# Tuning a minibinder against an Actinomycetes HAD hydrolase family protein

The target, a HAD hydrolase family protein from Actinomycetes: MTGSPRADGVIRIAALDLDGTLIDADGQPYEGVVTGLRALRRRGVVPLIISGRTARSFRGLAHLDDLFAEVDDEVLLSEGNVRLARGADLLSYPRTCSPAVLRRLVDDDPGIDLVAEWSGSLHATTARAAAQFAMGYRLPRRHIPVTGPATAEGPWFTAVTVFRSRTPVPDLVAGLDCEIAAVGPFGADVVRPRGTGKAAALVRHLRRRFGEPDLGRTLAIGDGAADAAMLSACAVSAAPRHADAAAADAADVHLQDDLASFLHDFRPERW

The starting 79-residue minibinder: LRFRAEIRLRRDADGYIPLLELRIIDLDDDDGDDLDRDDYDIDVDLRPDDGKVRAEVYVAPADDETGEVHVVTLDVPVN

Co-folded model of the target and the binder:
């Protein structure tokens, strides 16, 4: 494929989802992906990871050193609300929730079942919330301390997952600077910063780190519904063969061959 | 509008250097109260800088994409 009406020159960046795109369900790179990323880098395209994983979950992927050697040091996590500089083990927060949001949830409903993410850590109000979160996200239960009402003492937050509340979550946080997405495990509401999403986070990140004014020189690759906006917004996009319908529909190319072949054949100057 | 940021960093048990504490102090408030964080979007950018962390805190009015963005820059030790 040549020529994209959204392209604004030679492709410079490849923004890549992690799970289901670069690595399989067992956490292993798909065949040929590491060498494909290396080929892309040698053509002057910087691969970068943008993922829904929390920093805590991402840490469990230390076995992927060969893959991580082929991507930019800074990774976007938590749908873009957390940035990790891997060489420095340093977390940044491109967007946060006001501490008032979490205080409102806990104070107005003392029995609330929620898990809050702040400082790269997880805090649960109840043992039930911790168990549901751990089961739903496949995390060790010990990673989610139960801190009860002290959960609301965090100075800022990147996400709050609400499993049970007496009052509907929209009513509890009415008028506060946040958004609600019904995307958590077991139907939980996720309260998170307004404007959370991979496309918006990517634009801000590229401006900051690479001096790119927009997505006009960016290739996006992703397999899930959370990638769809990014796939539609970038100059060129591809969805792996196994992608969700939303991702496949949003991408310029729904791959019929493996991702590695696409990476090896990609020519940044032809778009 | 004038702000000061107070930031605390500490290496956690997992090896990461998370932001543990963030205050945004309103310098135009005679009582020295923190800025009302419901009214503002806060972005925190942390970068390594020769044994320290350079922090840039971006403050913009919530729900106003045309509003002025204010930036506070500081060097923060890691405890």
């Amino acid at each position: 494929m040549t020529g994209s009406p959204r392209a604004d020159g030679v492709i410079r960046i490849a923004a890549l989802d992690l799970d289901g795109t670069l690595i399989d369900a067992d956490g292993q790179p798909y065949e040929g992906v590491v060498t494909g990323l290396r080929a892309l880098r040698r053509r002057g395209v910087v691969p970068l990871i943008i993922s829904g994983r929390t920093a805590r979950s991402f840490r469990g992927l230390a076995h992927l050193d060969d893959l991580f050697a082929e991507v930019d040091d800074e990774v976007l996590l938590s749908e873009g609300n957390v940035r990790l500089a891997r060489g420095a083990d340093l977390l940044s927060y491109p967007r946060t929730c006001s501490p008032a949001v979490l205080r409102r949830l806990v104070d107005d409903d003392p029995g609330i079942d929620l898990v809050a993410e702040w400082s790269g850590s997880l805090h649960a109000t109840t043992a039930r919330a911790a168990a549901q979160f751990a089961m739903g996200y496949r995390l060790p239960r010990r990673h989610i301390p139960v801190t009860g009402p002290a959960t609301a003492e965090g100075p800022w937050f990147t996400a709050v997952t609400v499993f049970r509340s007496r009052t509907p979550v929209p009513d509890l946080v009415a008028g506060l600077d946040c958004e609600i997405a019904a995307v958590g495990p077991f139907g939980a509401d996720v309260v998170r910063p307004r404007g959370t999403g991979k496309a918006a986070a990517l634009v801000r990140h590229l401006r900051r780190r690479f001096g790119e004014p927009d997505l006009g020189r960016t290739l996006a690759i992703g397999d899930g519904a959370a990638d769809a906006a990014m796939l539609s917004a970038c100059a060129v996009s591809a969805a792996p063969r196994h992608a969700d319908a939303a991702a496949a529909d949003a991408a310029d190319v729904h791959l019929q061959d493996d991702l590695a072949s696409f990476l090896h054949d990609f020519r940044p100057e032809r778009w | 509008l004038r702000f000061r940021a107070e930031i605390r960093l500490r290496r956690d048990a997992d090896g990461y250097i998370p932001l543990l504490e963030l205050r945004i102090i309103d310098l135009d408030d005679d009582d020295g109260d923190d800025l009302d964080r419901d009214d503002y979007d806060i972005d925190v950018d942390l970068r390594p800088d020769d044994g320290k962390v350079r922090a840039e805190v971006y403050v913009a009015p919530a729900d106003d994409e045309t509003g002025e963005v204010h930036v506070v820059t500081l060097d923060v030790p890691v405890n």

The site centred on an exposed target strand running from D89 to Y93, flanked by W156, S119 and several arginines, including R59, R83, R95 and R208. The binder's second and third strands met it through backbone hydrogen bonds and side-chain packing. All structures and outcomes here are model predictions, and experiments might disagree.

Replacements always refer to the binder, and each round was built on the running best.

## Round 1

With Y to R at position 16, L to A at 20 and E to S at 21, the running best was predicted to remain the better binder by far. Binder Y16 had nestled among target A55, R59, L84, D89 and L91, while L20 only grazed the target and E21 made no lasting contact. The variant had no reliable pose. Losing the aromatic packing was a plausible cause, though not an isolated one.

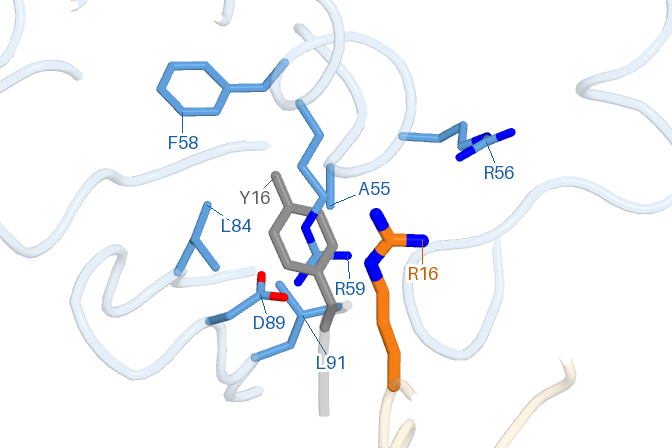
Y to R at binder position 16 near target R59, D89 and L91, with the old side chain gray, the new one orange and target residues blue. Only one of the repeated predictions is pictured each time, with dashes for its possible hydrogen bonds; the text follows the consensus of the predictions, so the two can differ.

## Round 2

Introducing L to A at position 22 and T to D at 66 sharply lowered predicted affinity. The smaller A22 packed against target W156, which leucine had only brushed, and loop position 66 stayed clear of the target. Elsewhere, binder D41 lost its salt bridge to target R95, and binder V44 its backbone hydrogen bond to target Y93. Those losses may have contributed.

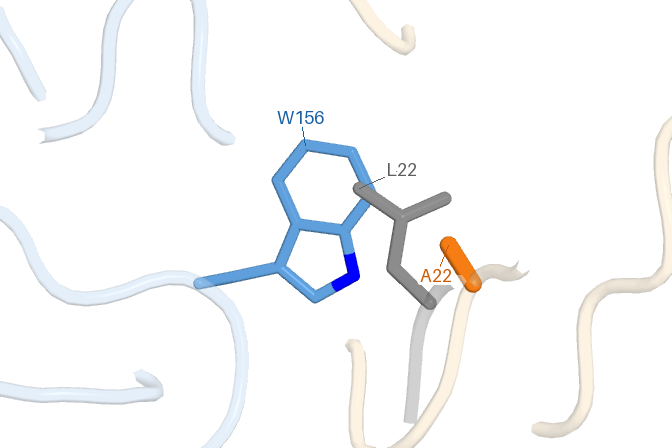
L to A at binder position 22, with target W156.

## Round 3

The effect of R to Y at position 11, Y to S at 16 and I to N at 42 was a large drop in modelled engagement. No convincing pose emerged. Tyrosine could not keep binder R11's salt bridge to target D89, and serine offered little of Y16's packing surface. Binder I42 had bonded to target T96 through its backbone, making that replacement harder to judge.

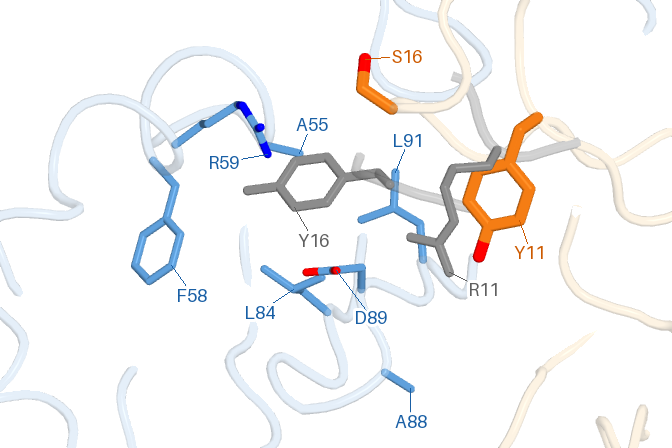
Y to S at binder position 16 and R to Y at 11, overlaid on the earlier pose near target R59, D89 and L91.

## Round 4

With P to V at position 18 and L to A at 22, the running best was roughly matched in predicted binding, so it stayed. V18 kept proline's contact with target S119 and added L91. Binder A22, I24, I42 and V44 all packed against target W156. These gains may have been offset by losing the links from binder R11, D41 and V44 to target D89, R95 and Y93, respectively.

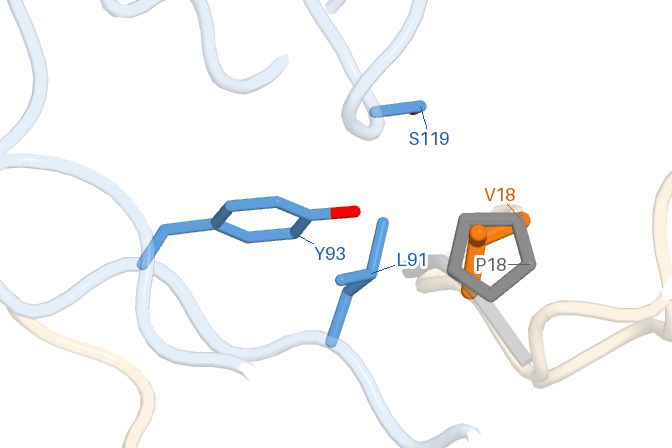
P to V at binder position 18, with target L91, Y93 and S119.

## Round 5

Introducing E to S at position 21 and T to D at 66 cut expected affinity severely. The complex could not be modelled with confidence. Neither original residue had held a stable contact with the target, so the contacts did not explain this result.

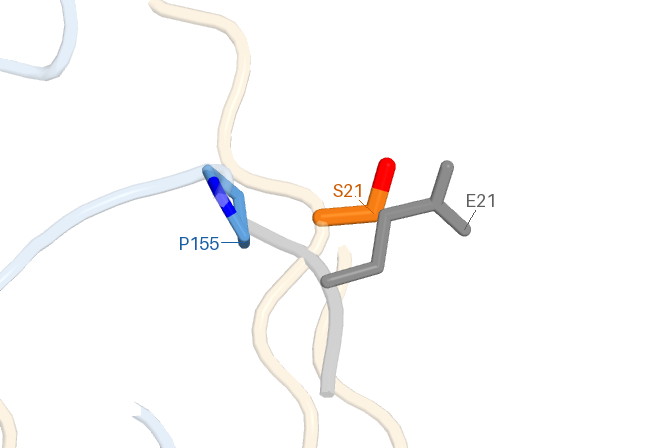
E to S at binder position 21, overlaid on the earlier pose near target P155.

## Round 6

Under Y to R at position 16 and E to S at 21, predicted engagement fell far below the running best. Again there was no dependable pose, so round 1's result had not required the replacement at 20. Arginine removed the ring packed against target L84 and L91, but E to S at 21 remained a suspect too.

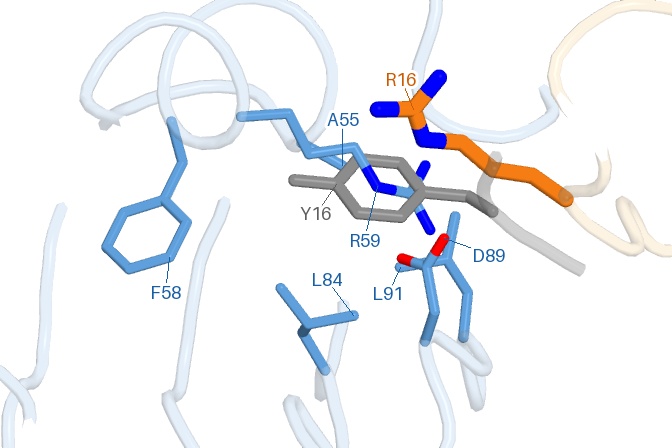
Y to R at binder position 16, with target A55, R59, L84, D89 and L91.

## Round 7

With P to A at position 18, L to G at 19 and D to M at 41, the running best was predicted to bind far better than the variant, whose placement was uncertain. Binder P18 had rested on target S119. L19 had packed against target Y93 and W156, with backbone hydrogen bonds to Y93 and S119. Glycine removed that side chain and probably loosened the strand, while methionine could not replace D41's salt bridge to target R95.

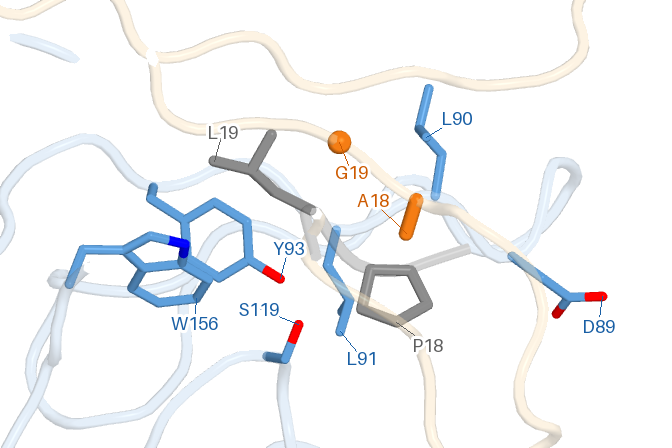
L to G at binder position 19 and P to A at 18, overlaid on the earlier pose near target Y93, S119 and W156.

## Round 8

Introducing L to S at position 20, I to V at 42 and L to P at 46 greatly reduced computed affinity, leaving no credible pose. Binder L46 had packed on target L90 and hydrogen-bonded to S92 through its backbone. Proline lacks an amide hydrogen and disrupts strands, making it the likeliest cause, although the milder replacements were not tested separately.

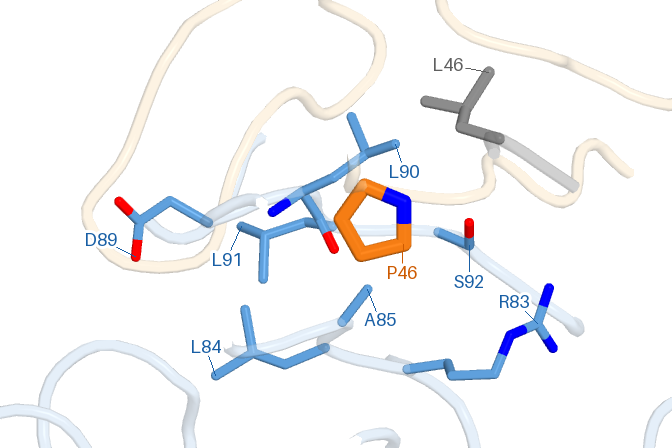
L to P at binder position 46, overlaid on the earlier pose near target L90 and S92.

## Round 9

The effect of Y to F at position 16, I to R at 17 and R to N at 37 was much weaker predicted engagement. No pose was trustworthy. Phenylalanine preserved the ring, but arginine put a charge where binder I17 had packed on target L90 and paired with the D89 and L91 backbone. Asparagine may also have been too short for R37's contacts with target P99 and P155.

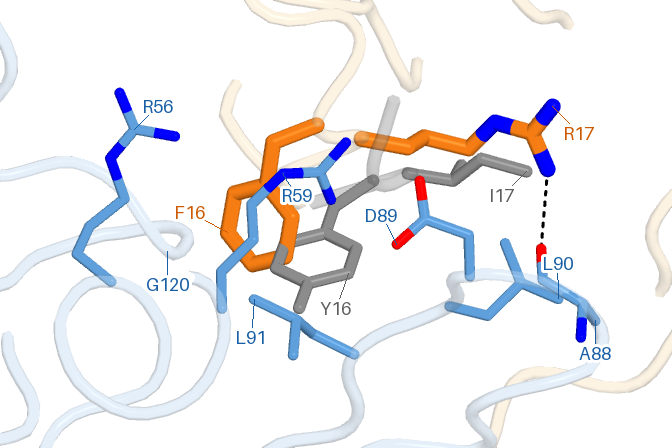
Y to F at binder position 16 and I to R at 17, with target R59, D89, L90 and L91.

## Round 10

With Y to R at position 16 and D to T at 75, the running best kept a wide predicted lead. The variant found no well-defined pose. Binder D75, in the fifth strand, had no persistent target contact, which suggested that this starting design relied on Y16's packing.

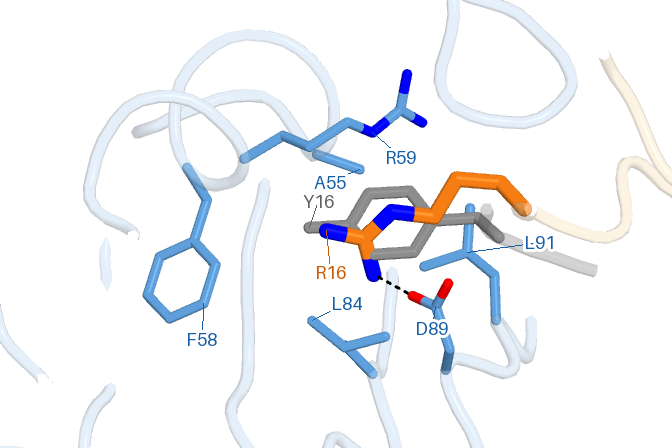
Y to R at binder position 16, with target F58, R59, L84, D89 and L91.

## Round 11

Introducing G to S at position 15, D to P at 38 and R to V at 47 lowered modelled affinity substantially, and the pose became unreliable. Binder G15 had only skimmed target R59 and D89, as had R47 with L90 and R208. Loop residue D38 had hydrogen-bonded to target S98. Removing a glycine and adding a proline may both have restricted the backbone.

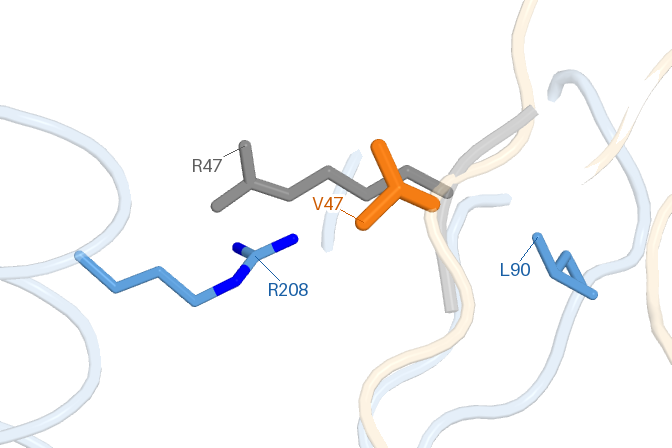
R to V at binder position 47, overlaid on the earlier pose near target L90 and R208.

## Round 12

Under P to V at position 18, L to A at 20 and L to A at 22, predicted engagement improved, and all three were carried forward. V18 packed on target L91 instead of S119, and A22 on W156. Binder R47 gained packing with target R208, and P48 with A85 and L90. The R11 and D41 salt bridges disappeared, as did L19's backbone bond to target Y93.

This variant differed from round 4 only at position 20, so alanine there made the difference in this background. It had no steady target contact, suggesting an indirect effect, perhaps on how the strand settled.

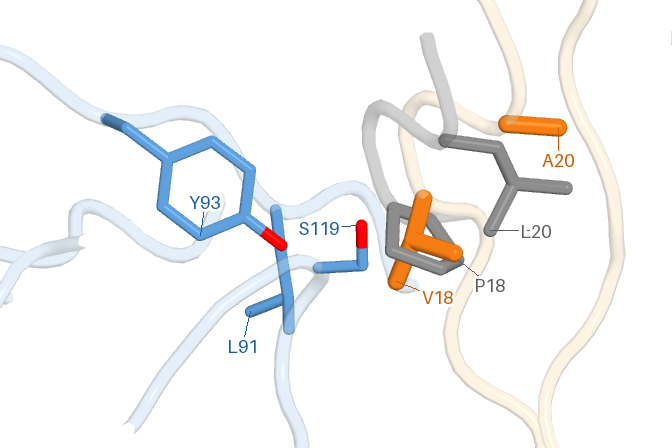
P to V at binder position 18 and L to A at 20, with target L91, Y93 and S119.

## Round 13

With Y to I at position 16 and V to D at 53, the new running best was expected to remain far the better binder. The variant lacked a reliable pose. Isoleucine could reproduce neither Y16's flat ring nor its hydrogen bond, in this design, to the target A55 backbone. Aspartate put a charge where binder V53 had packed on hydrophobic target L90. Either could have hurt.

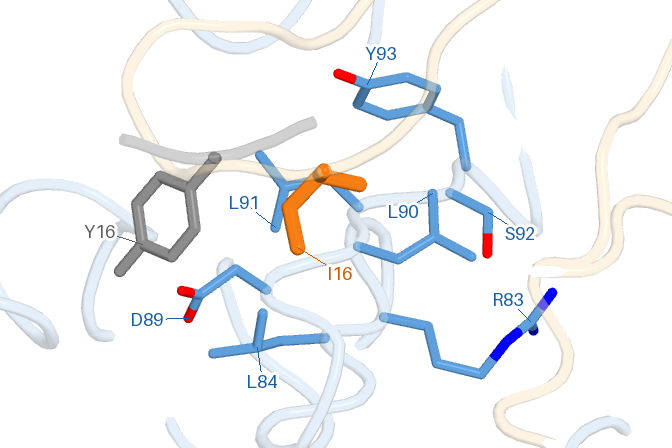
Y to I at binder position 16, overlaid on the earlier pose near target L84, D89 and L91.

## Round 14

Introducing Y to R at position 16 and T to D at 66 raised predicted affinity, and both were kept. The pose shifted. R16 gave up tyrosine's contacts with target A55, L84 and L91 but formed a salt bridge with D89, and it packed on R59 despite their like charges. D66 stayed away from the target.

Binder L19 gained packing on target P155, I24 packed on W156, and A22 formed a backbone hydrogen bond to W156. Binder D14 lost its contacts with target R56 and R59. Both replacements had appeared in much weaker predicted binders earlier, so the changes at 18, 20 and 22 may have enabled this arrangement. Neither was tested alone.

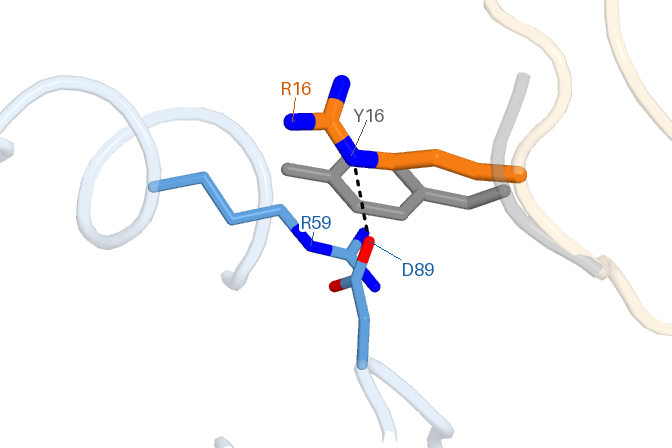
Y to R at binder position 16 near target R59 and D89, with the old binder overlaid on the new pose.

## What the predictions favor

The best design came from round 14, with a confidently modelled interface and far better predicted binding than the start: LRFRAEIRLRRDADGRIVLAEARIIDLDDDDGDDLDRDDYDIDVDLRPDDGKVRAEVYVAPADDEDGEVHVVTLDVPVN

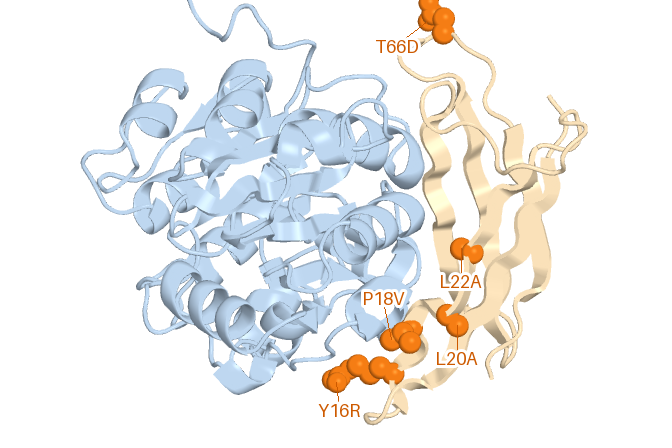
The final complex, with the target pale blue, the binder pale orange and side chains differing from the start as orange spheres.

The predictions favor hydrophobic binder side chains at 17 and 46 against target L90, and at 19, 24, 42 and 44 around target W156. Backbone bonds from binder 19, 22, 44 and 46 anchored the strands. Valine at 18 worked together with small alanines at 20 and 22.

Around that core, the favored design paired opposite charges: binder D38 with target R194, D41 with R95, D43 with R83, D45 with R83 and R208, and R37 with D177. Position 16 depended on context, with tyrosine suiting the starting pose and arginine reaching target D89 in the shifted one.

The predictions argue for avoiding glycine at 19, proline at 46, charges at 17 or 53 facing target L90, and serine at 21, although each was only tested alongside other replacements.